Substitution analysis of a minibinder against a Chitinolyticbacter response regulator

The target is a response regulator from Chitinolyticbacter, and the sequence used may represent a single domain of the protein. The site combines an acidic pocket, a helix bearing several carboxylates, and an adjoining stretch of proline and aromatic residues.

Target sequence: MLTVLILEDHADLLECVAEELECLGHRPICSRTIDEARAQLAKHDDISVLITDLQLDGEMRGEAFALAAQAAHPGLRVVVTTGHSAEKLSEEGRRRFALLCKPYTFDALAQAIASPPPTPGMP

Starting minibinder, 69 residues: QRSASFFKYLTIARLAAEKFRERGDEKAKALLERLLRSFGDDAEEYLERLKKAKTAEELVEIINEYFFR

Structure prediction before any mutation:
Amino acid sequence: MLTVLILEDHADLLECVAEELECLGHRPICSRTIDEARAQLAKHDDISVLITDLQLDGEMRGEAFALAAQAAHPGLRVVVTTGHSAEKLSEEGRRRFALLCKPYTFDALAQAIASPPPTPGMP
Amino acid sequence: QRSASFFKYLTIARLAAEKFRERGDEKAKALLERLLRSFGDDAEEYLERLKKAKTAEELVEIINEYFFR
């Protein structure tokens, strides 16, 4: 069982992902804004995974938030979801985060939250 | 030329169809109907087809036809 914080500003997508995580035996914590996600990270010290959109409310704020979250919580694993290519992530973001491209499947989602960051074979 | 909202909607549609296939979840079908209805009048013919669909494959086909028309 993992405690997974989801940052998704679309309520229906957030609900879909949360319900699937529960079916997989995980504990979802839902947030629709960066402020809510930050508050949940401060409140719950057992959050092991953050799933965040790269683009929130029309702005590319997800990477900056994810980097700050990992800095404050060094064991936190991050999955970034996006309709864009990995080219929108900084070089650091590409090293630190798993990427989940839209439209994703439940299998891809499950693999992303269970897997470590990208393969160590990359120098 | 696809917006970020477009990719969110495609994701919702794919996930809802998977829920319908795996669990027979009528809530998943209702979600797709609500999604199409939110797009306005140009989705009406697709909404009527969605209401009649009985398989996840039909749901996916209808949604894809709408988004890629």

Binding has not been measured; every structure and outcome described here is a computed prediction.

In the starting design, binder helix 1 runs along the site. Its Lys8 forms salt bridges with target Glu8, Asp9 and Asp53, its Ile12 lies against target His10 and Leu13, and its Leu10, Thr11, Arg14, Leu15 and Glu18 cover the target segment from Pro103 to Phe106. On binder helix 2, Lys27 pairs with target Glu15 and Glu19, and Arg34 with target Asp12. Each variant is made from and compared with the parent, the best design at that point.

(1) L15F+K19P ranks lower than the starting design. At binder position 15, phenylalanine keeps leucine's contacts with target Cys16 and Phe106 and exchanges Thr105 for Val17 and Tyr104. Binder Pro19 has no stable partner, whereas lysine pairs with target Glu19 and touches Cys16 and Phe106. Proline may also distort helix 1, but the two substitutions cannot be separated.

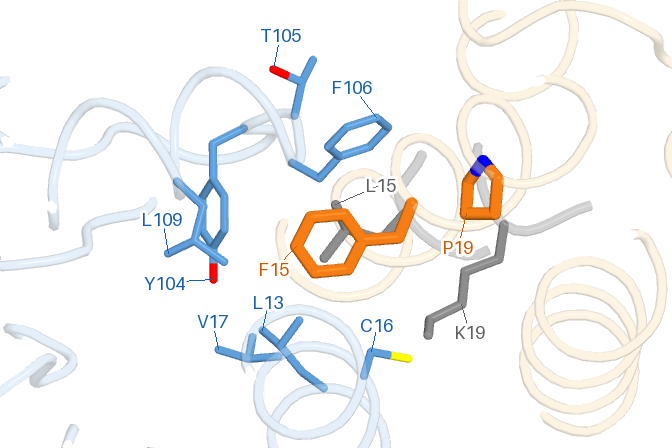
L15F+K19P near target Cys16, Val17, Tyr104 and Phe106, with old side chains in gray, new ones in orange and target residues in blue. Only one of the repeated predictions is pictured each time, with dashes for its possible hydrogen bonds; the discussion ignores those that don't recur across predictions.

(2) I12Y+K19N gives a large predicted loss. In the parent, binder Ile12 meets target His10 and Leu13, and binder Lys19 pairs with target Glu19. The variant cannot be placed reliably, so crowding by tyrosine and removal of the charge remain conjectures.

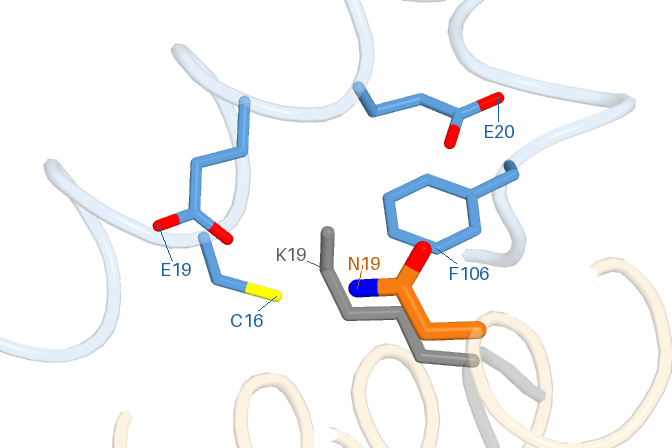
K19N with target Cys16, Glu19, Glu20 and Phe106.

(3) R23K leaves the ranking essentially unchanged, and the parent is kept. The salt bridge from binder Arg23 to target Glu20 gives way to a glancing contact with target Cys23, and binder Lys27 loses target Glu15. Neither ion pair appears critical in this background.

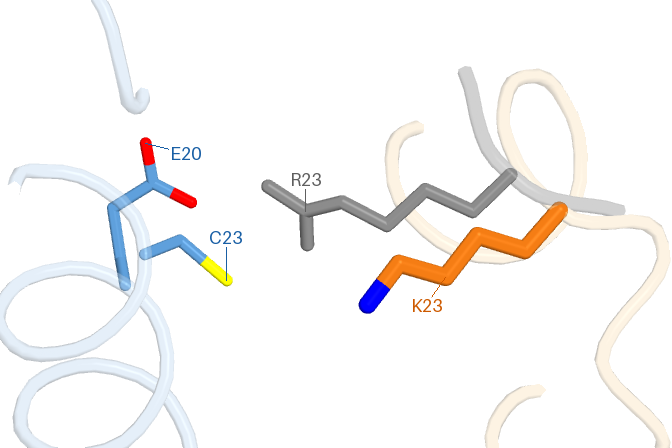
R23K with target Glu20 and Cys23.

(4) E22R is expected to enhance affinity greatly. Binder Glu22 sits near the like charge of target Glu20, whereas arginine forms salt bridges with target Glu20 and Asp107 and rests against Phe106. Turning repulsion into attraction probably accounts for the gain. This variant becomes the parent.

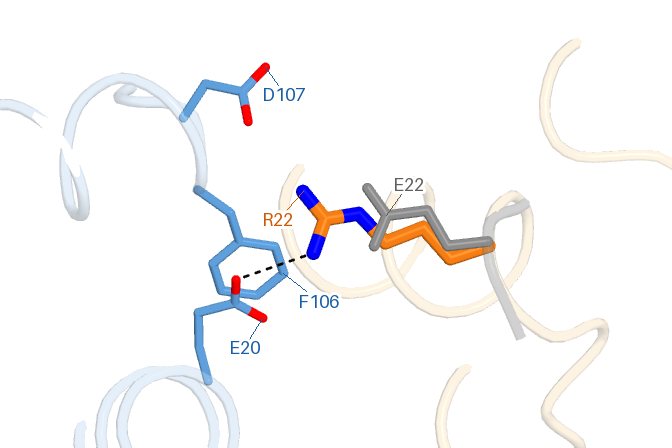
E22R with target Glu20, Phe106 and Asp107.

(5) K19M+L35I ranks higher, and both substitutions are carried forward. Binder Met19 gives up lysine's salt bridge to target Glu19 but stays against target Phe106, a suitable neighbor for a nonpolar chain. On binder helix 2, Ile35 grazes target His10 and Asp12, where leucine has no lasting contact. Elsewhere, binder Phe7 gains target His84 and binder Arg22 loses target Asp107. These mixed changes do not identify the source of the gain.

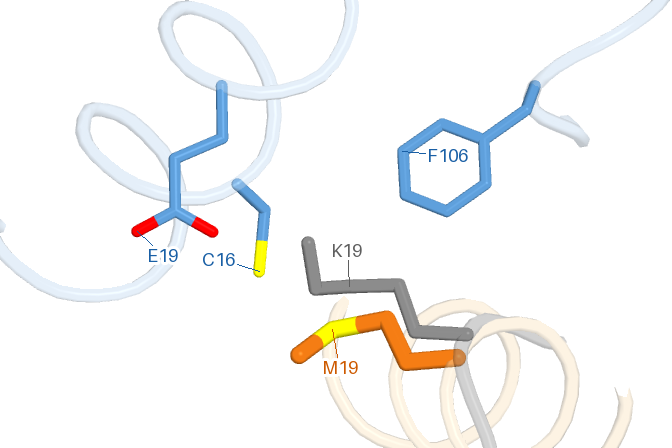
K19M with target Cys16, Glu19 and Phe106.

(6) Y9W+E18K is much less likely to bind, by the model, and yields no dependable complex. In the parent, binder Tyr9 only brushes target His10, while binder Glu18 lies against target Phe106 and hydrogen bonds to its backbone. Lysine cannot accept such a bond, which may matter, although the bulky tryptophan could also contribute.

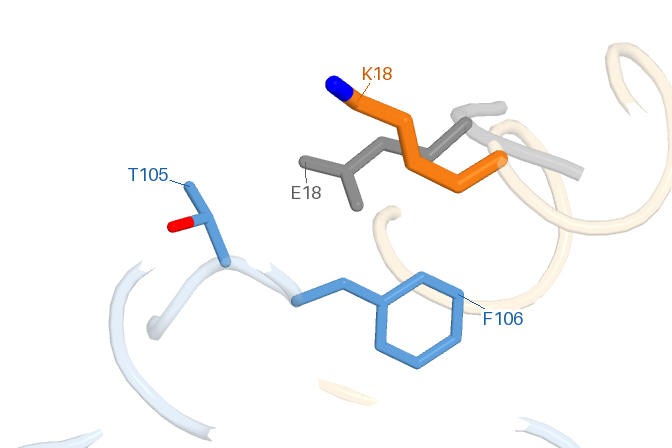
E18K with target Thr105 and Phe106.

(7) F7Y+L15N ranks far lower. Binder Tyr7 retains target Gly83, His84 and Lys102 but not Pro103. Binder Asn15 hydrogen bonds to the backbone of target Tyr104 and Phe106, in the segment that leucine covers with a nonpolar chain. The new bonds may not repay the cost of removing water from a polar amide.

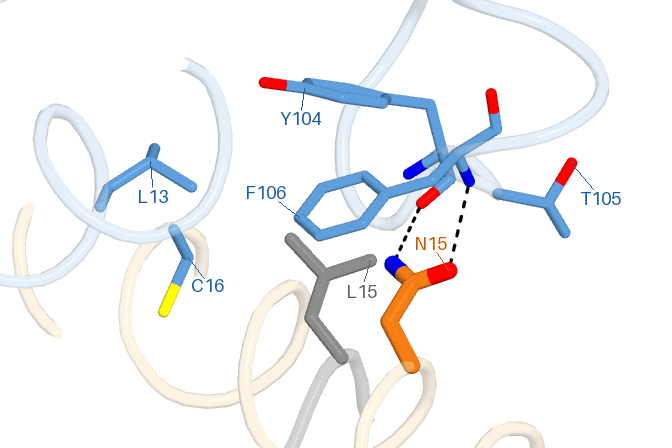
L15N with target Tyr104, Thr105 and Phe106.

(8) A4V+E18D is expected to reduce affinity sharply. Binder position 4 remains in marginal contact with target Gln55. Binder Asp18 still touches target Phe106 but lacks glutamate's backbone hydrogen bond, plausibly because it is a methylene shorter. That is the more evident explanation, though it is not tested alone.

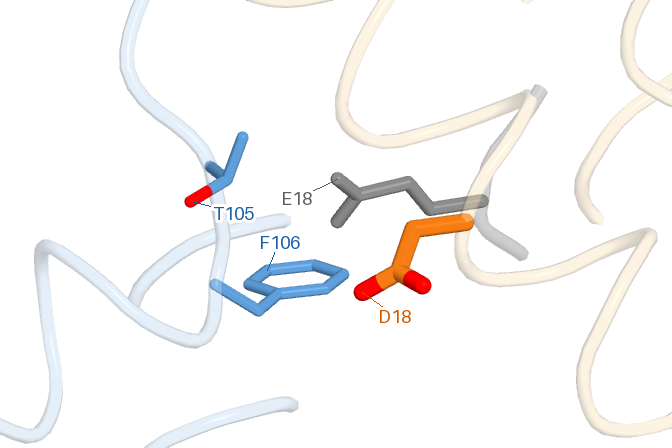
E18D with target Thr105 and Phe106.

(9) F7L+L15P brings a large predicted loss, and the binder's position becomes uncertain. The substitutions remove the aromatic ring beside target Gly83 and His84 and the leucine covering target Tyr104 to Phe106. Proline also lacks the amide hydrogen needed within a helix, so it may disrupt the main binding element.

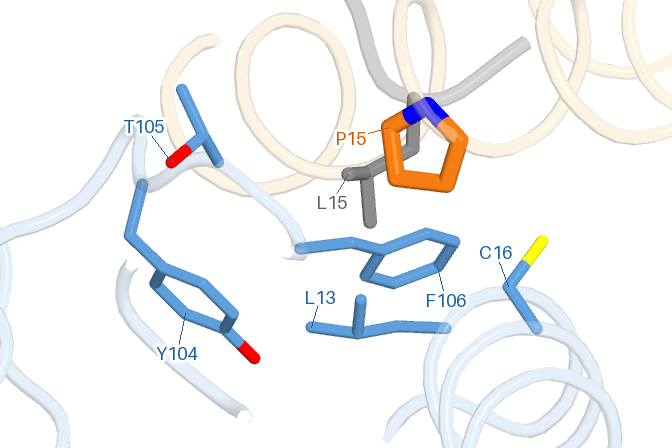
L15P with target Tyr104, Thr105 and Phe106.

(10) L15A ranks far below the parent. Alanine touches target Cys16 and Phe106 but gives up leucine's contacts with Tyr104 and Thr105, and binder Glu18 and Met19 also stop packing against target Phe106. This single substitution suggests that leucine's bulk both fills the site and supports the neighboring contacts.

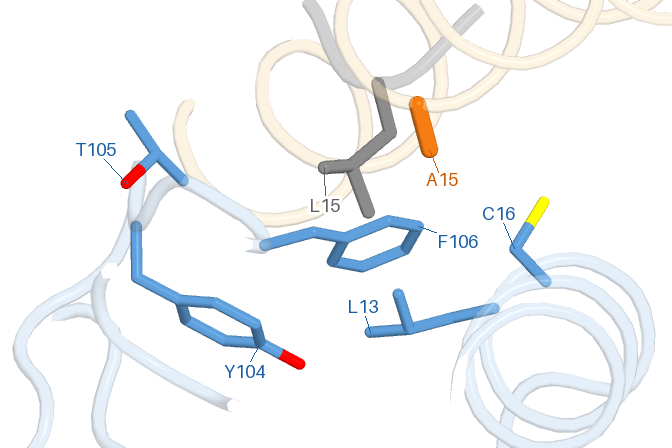
L15A with target Cys16, Tyr104, Thr105 and Phe106.

(11) With E18K+R22H, predicted binding is much less likely. No reliable arrangement emerges, so the new contacts are unknown. Binder position 18 can no longer accept a hydrogen bond from the backbone of target Phe106, and a mostly neutral histidine is presumably a poor replacement for arginine opposite target Glu20.

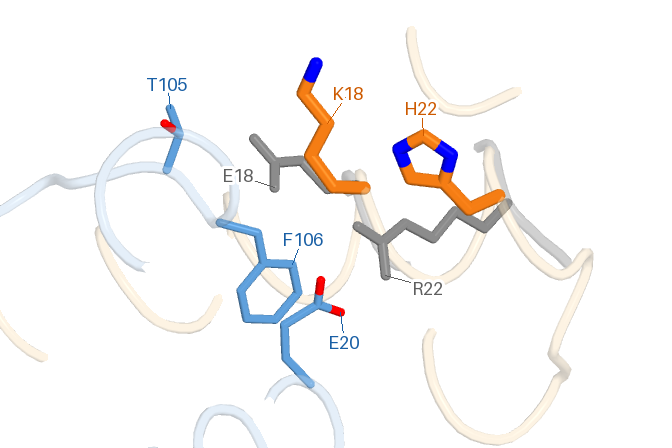
E18K+R22H with target Glu20, Thr105 and Phe106.

(12) L15V+E18P ranks far lower, again without a trustworthy structure. Both original binder residues engage target Phe106. Valine has less reach than leucine, and proline removes the hydrogen-bonding carboxylate; both also suit helices poorly, so either could be responsible.

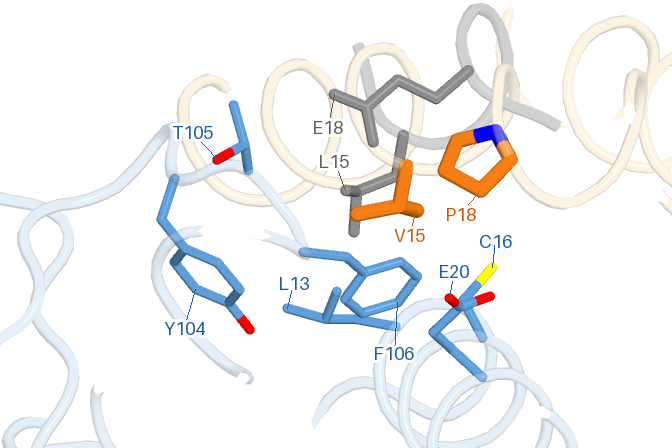
L15V+E18P with target Tyr104, Thr105 and Phe106.

(13) F7Y+R14Y produces a predicted gain and becomes the parent. Binder Tyr7 keeps target Gly83, His84 and Lys102 while losing Pro103, and binder Tyr14 lies against target Pro103, as arginine does. Aromatic rings often stack favorably on proline, but the contacts do not establish which substitution helps. The presence of F7Y here suggests that L15N is the main liability in variant 7.

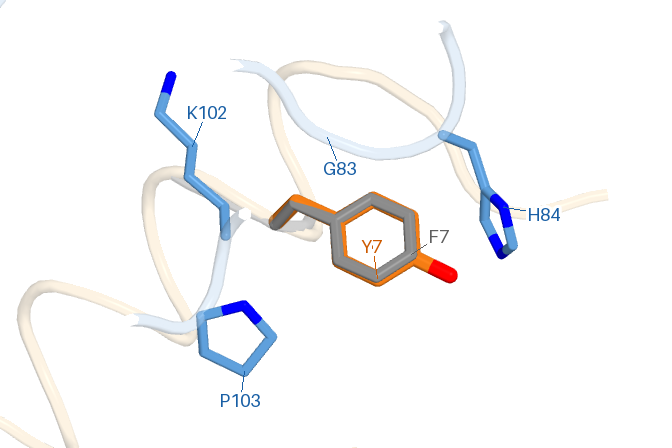
F7Y with target Gly83, His84, Lys102 and Pro103.

(14) L10P is expected to reduce affinity substantially. Binder Leu10 sits against target Pro103, which the new proline scarcely reaches, and binder Lys8 loses its contact with target His10. Reduced nonpolar coverage and strain in helix 1 are both plausible causes.

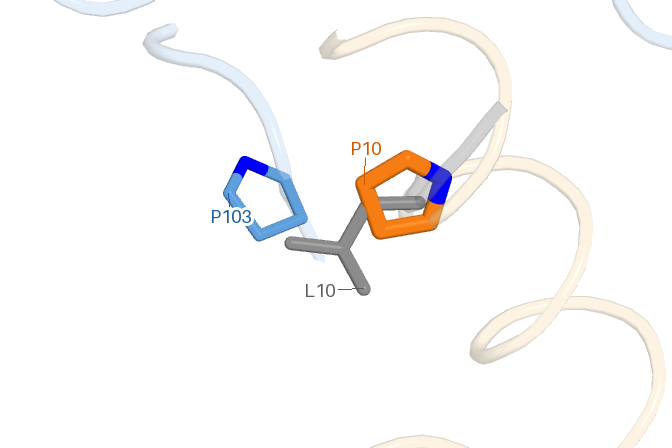
L10P with target Pro103.

(15) L10V+A13L also ranks far lower. Binder Val10 still meets target Pro103, and binder position 13 has no consistent target contact before or after. Binder Arg22 loses target Phe106, and binder Asp25 approaches the like charge of target Glu19, although binder Arg23 gains a salt bridge to target Glu20. The local contacts explain little; the larger Leu13 may alter the binder's own packing.

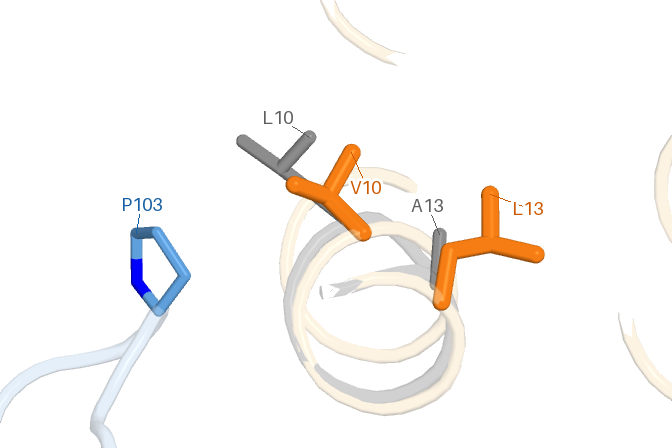
L10V+A13L with target Pro103.

(16) For L15I+R34P, the predicted loss is large. Binder Ile15 touches target Cys16 and Phe106 but, like alanine, misses Tyr104 and Thr105. Binder Pro34 abolishes the salt bridge to target Asp12 and may bend helix 2. Either change could account for the result.

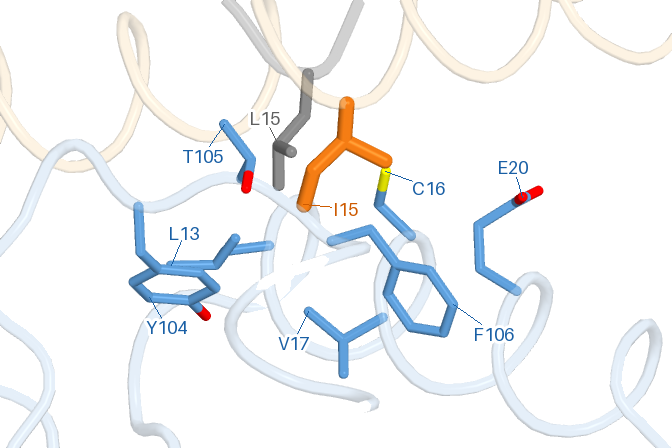
L15I with target Cys16, Tyr104, Thr105 and Phe106.

(17) E18H+R34Q is far less likely to bind, by the model. Binder His18 lies against target Phe106, as does glutamate, which no longer shows its backbone hydrogen bond in this parent. Binder Gln34 replaces the salt bridge to target Asp12 with a hydrogen bond. That weaker pairing may contribute, as may the lost contacts of binder Lys8 with target Leu13 and binder Arg22 with target Phe106.

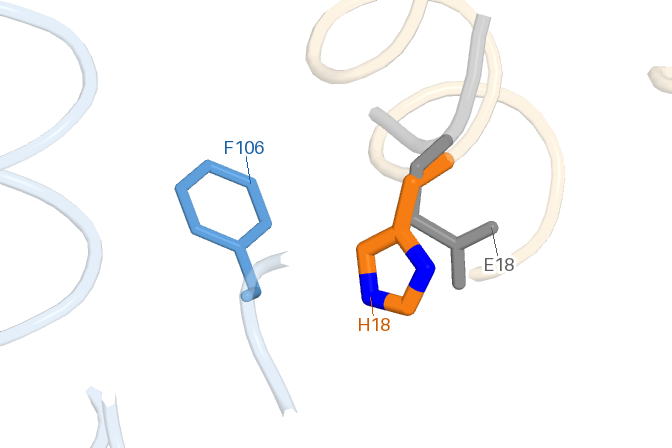
E18H with target Phe106.

(18) I12Q is expected to reduce affinity markedly. Glutamine preserves isoleucine's contacts with target Asp12 and Leu13 but loses His10. With no other contact changed, the result suggests that this patch prefers a compact hydrophobic side chain to a flexible polar one.

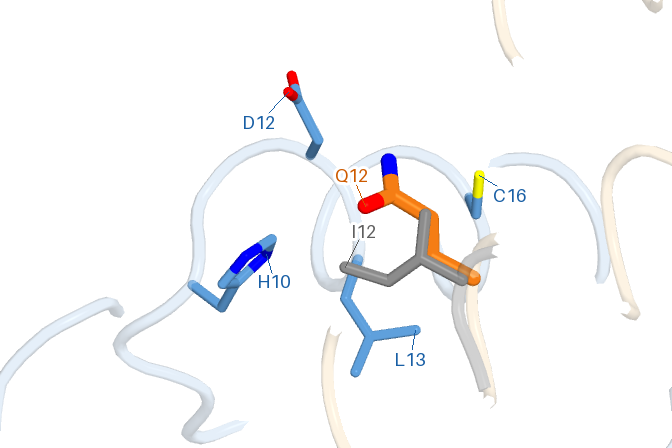
I12Q with target His10, Asp12 and Leu13.

(19) R34Y ranks lower, and the parent is retained. Tyrosine lies against target Asp12 but cannot reproduce arginine's salt bridge, and binder Lys8 loses target Leu13. A positive charge therefore seems useful at this point on helix 2.

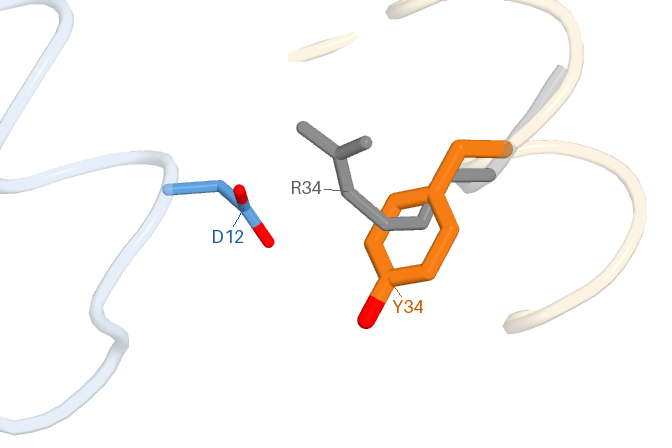
R34Y with target Asp12.

The best design overall is variant 13, which carries F7Y+R14Y+K19M+E22R+L35I. It ranks far higher than the starting design, and its interface is predicted with confidence.

Final sequence: QRSASFYKYLTIAYLAAEMFRRRGDEKAKALLERILRSFGDDAEEYLERLKKAKTAEELVEIINEYFFR

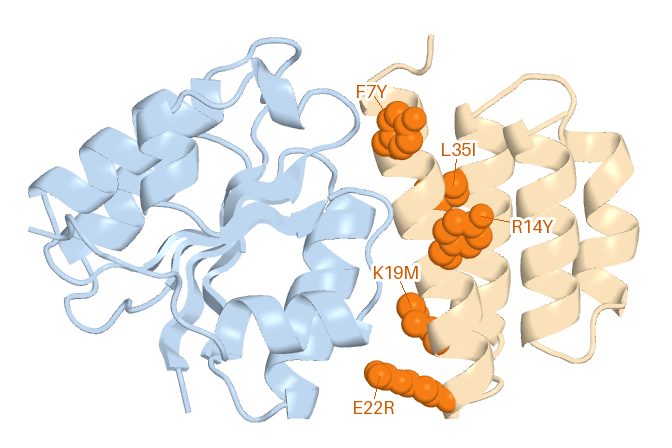
The final complex, with the target in pale blue, the binder in pale orange and side chains that differ from the start as orange spheres.

The predictions favor an unbroken helix 1 with a hydrophobic face flanked by positive charge. Single substitutions support binder Leu10 against target Pro103, binder Ile12 against target His10 and Leu13, and binder Leu15 across target Tyr104 to Phe106. They also support arginine at binder positions 22 and 34, opposite target Glu20 and Asp12 respectively. Binder Tyr7 near target His84, Tyr14 on target Pro103, Met19 on target Phe106 and the peripheral Ile35 are favored only as members of pairs. Glutamate appears preferable at binder position 18, though every replacement is accompanied by another substitution. Binder Lys8 occupies the acidic pocket, binder Thr11 meets target Pro103 and Tyr104, and binder Lys27 pairs with target Glu15 and Glu19, but none of these is varied. The predictions disfavor proline within the helices, shorter side chains at binder positions 10 and 15, polar amides on the hydrophobic face, and a negative charge facing target Glu20.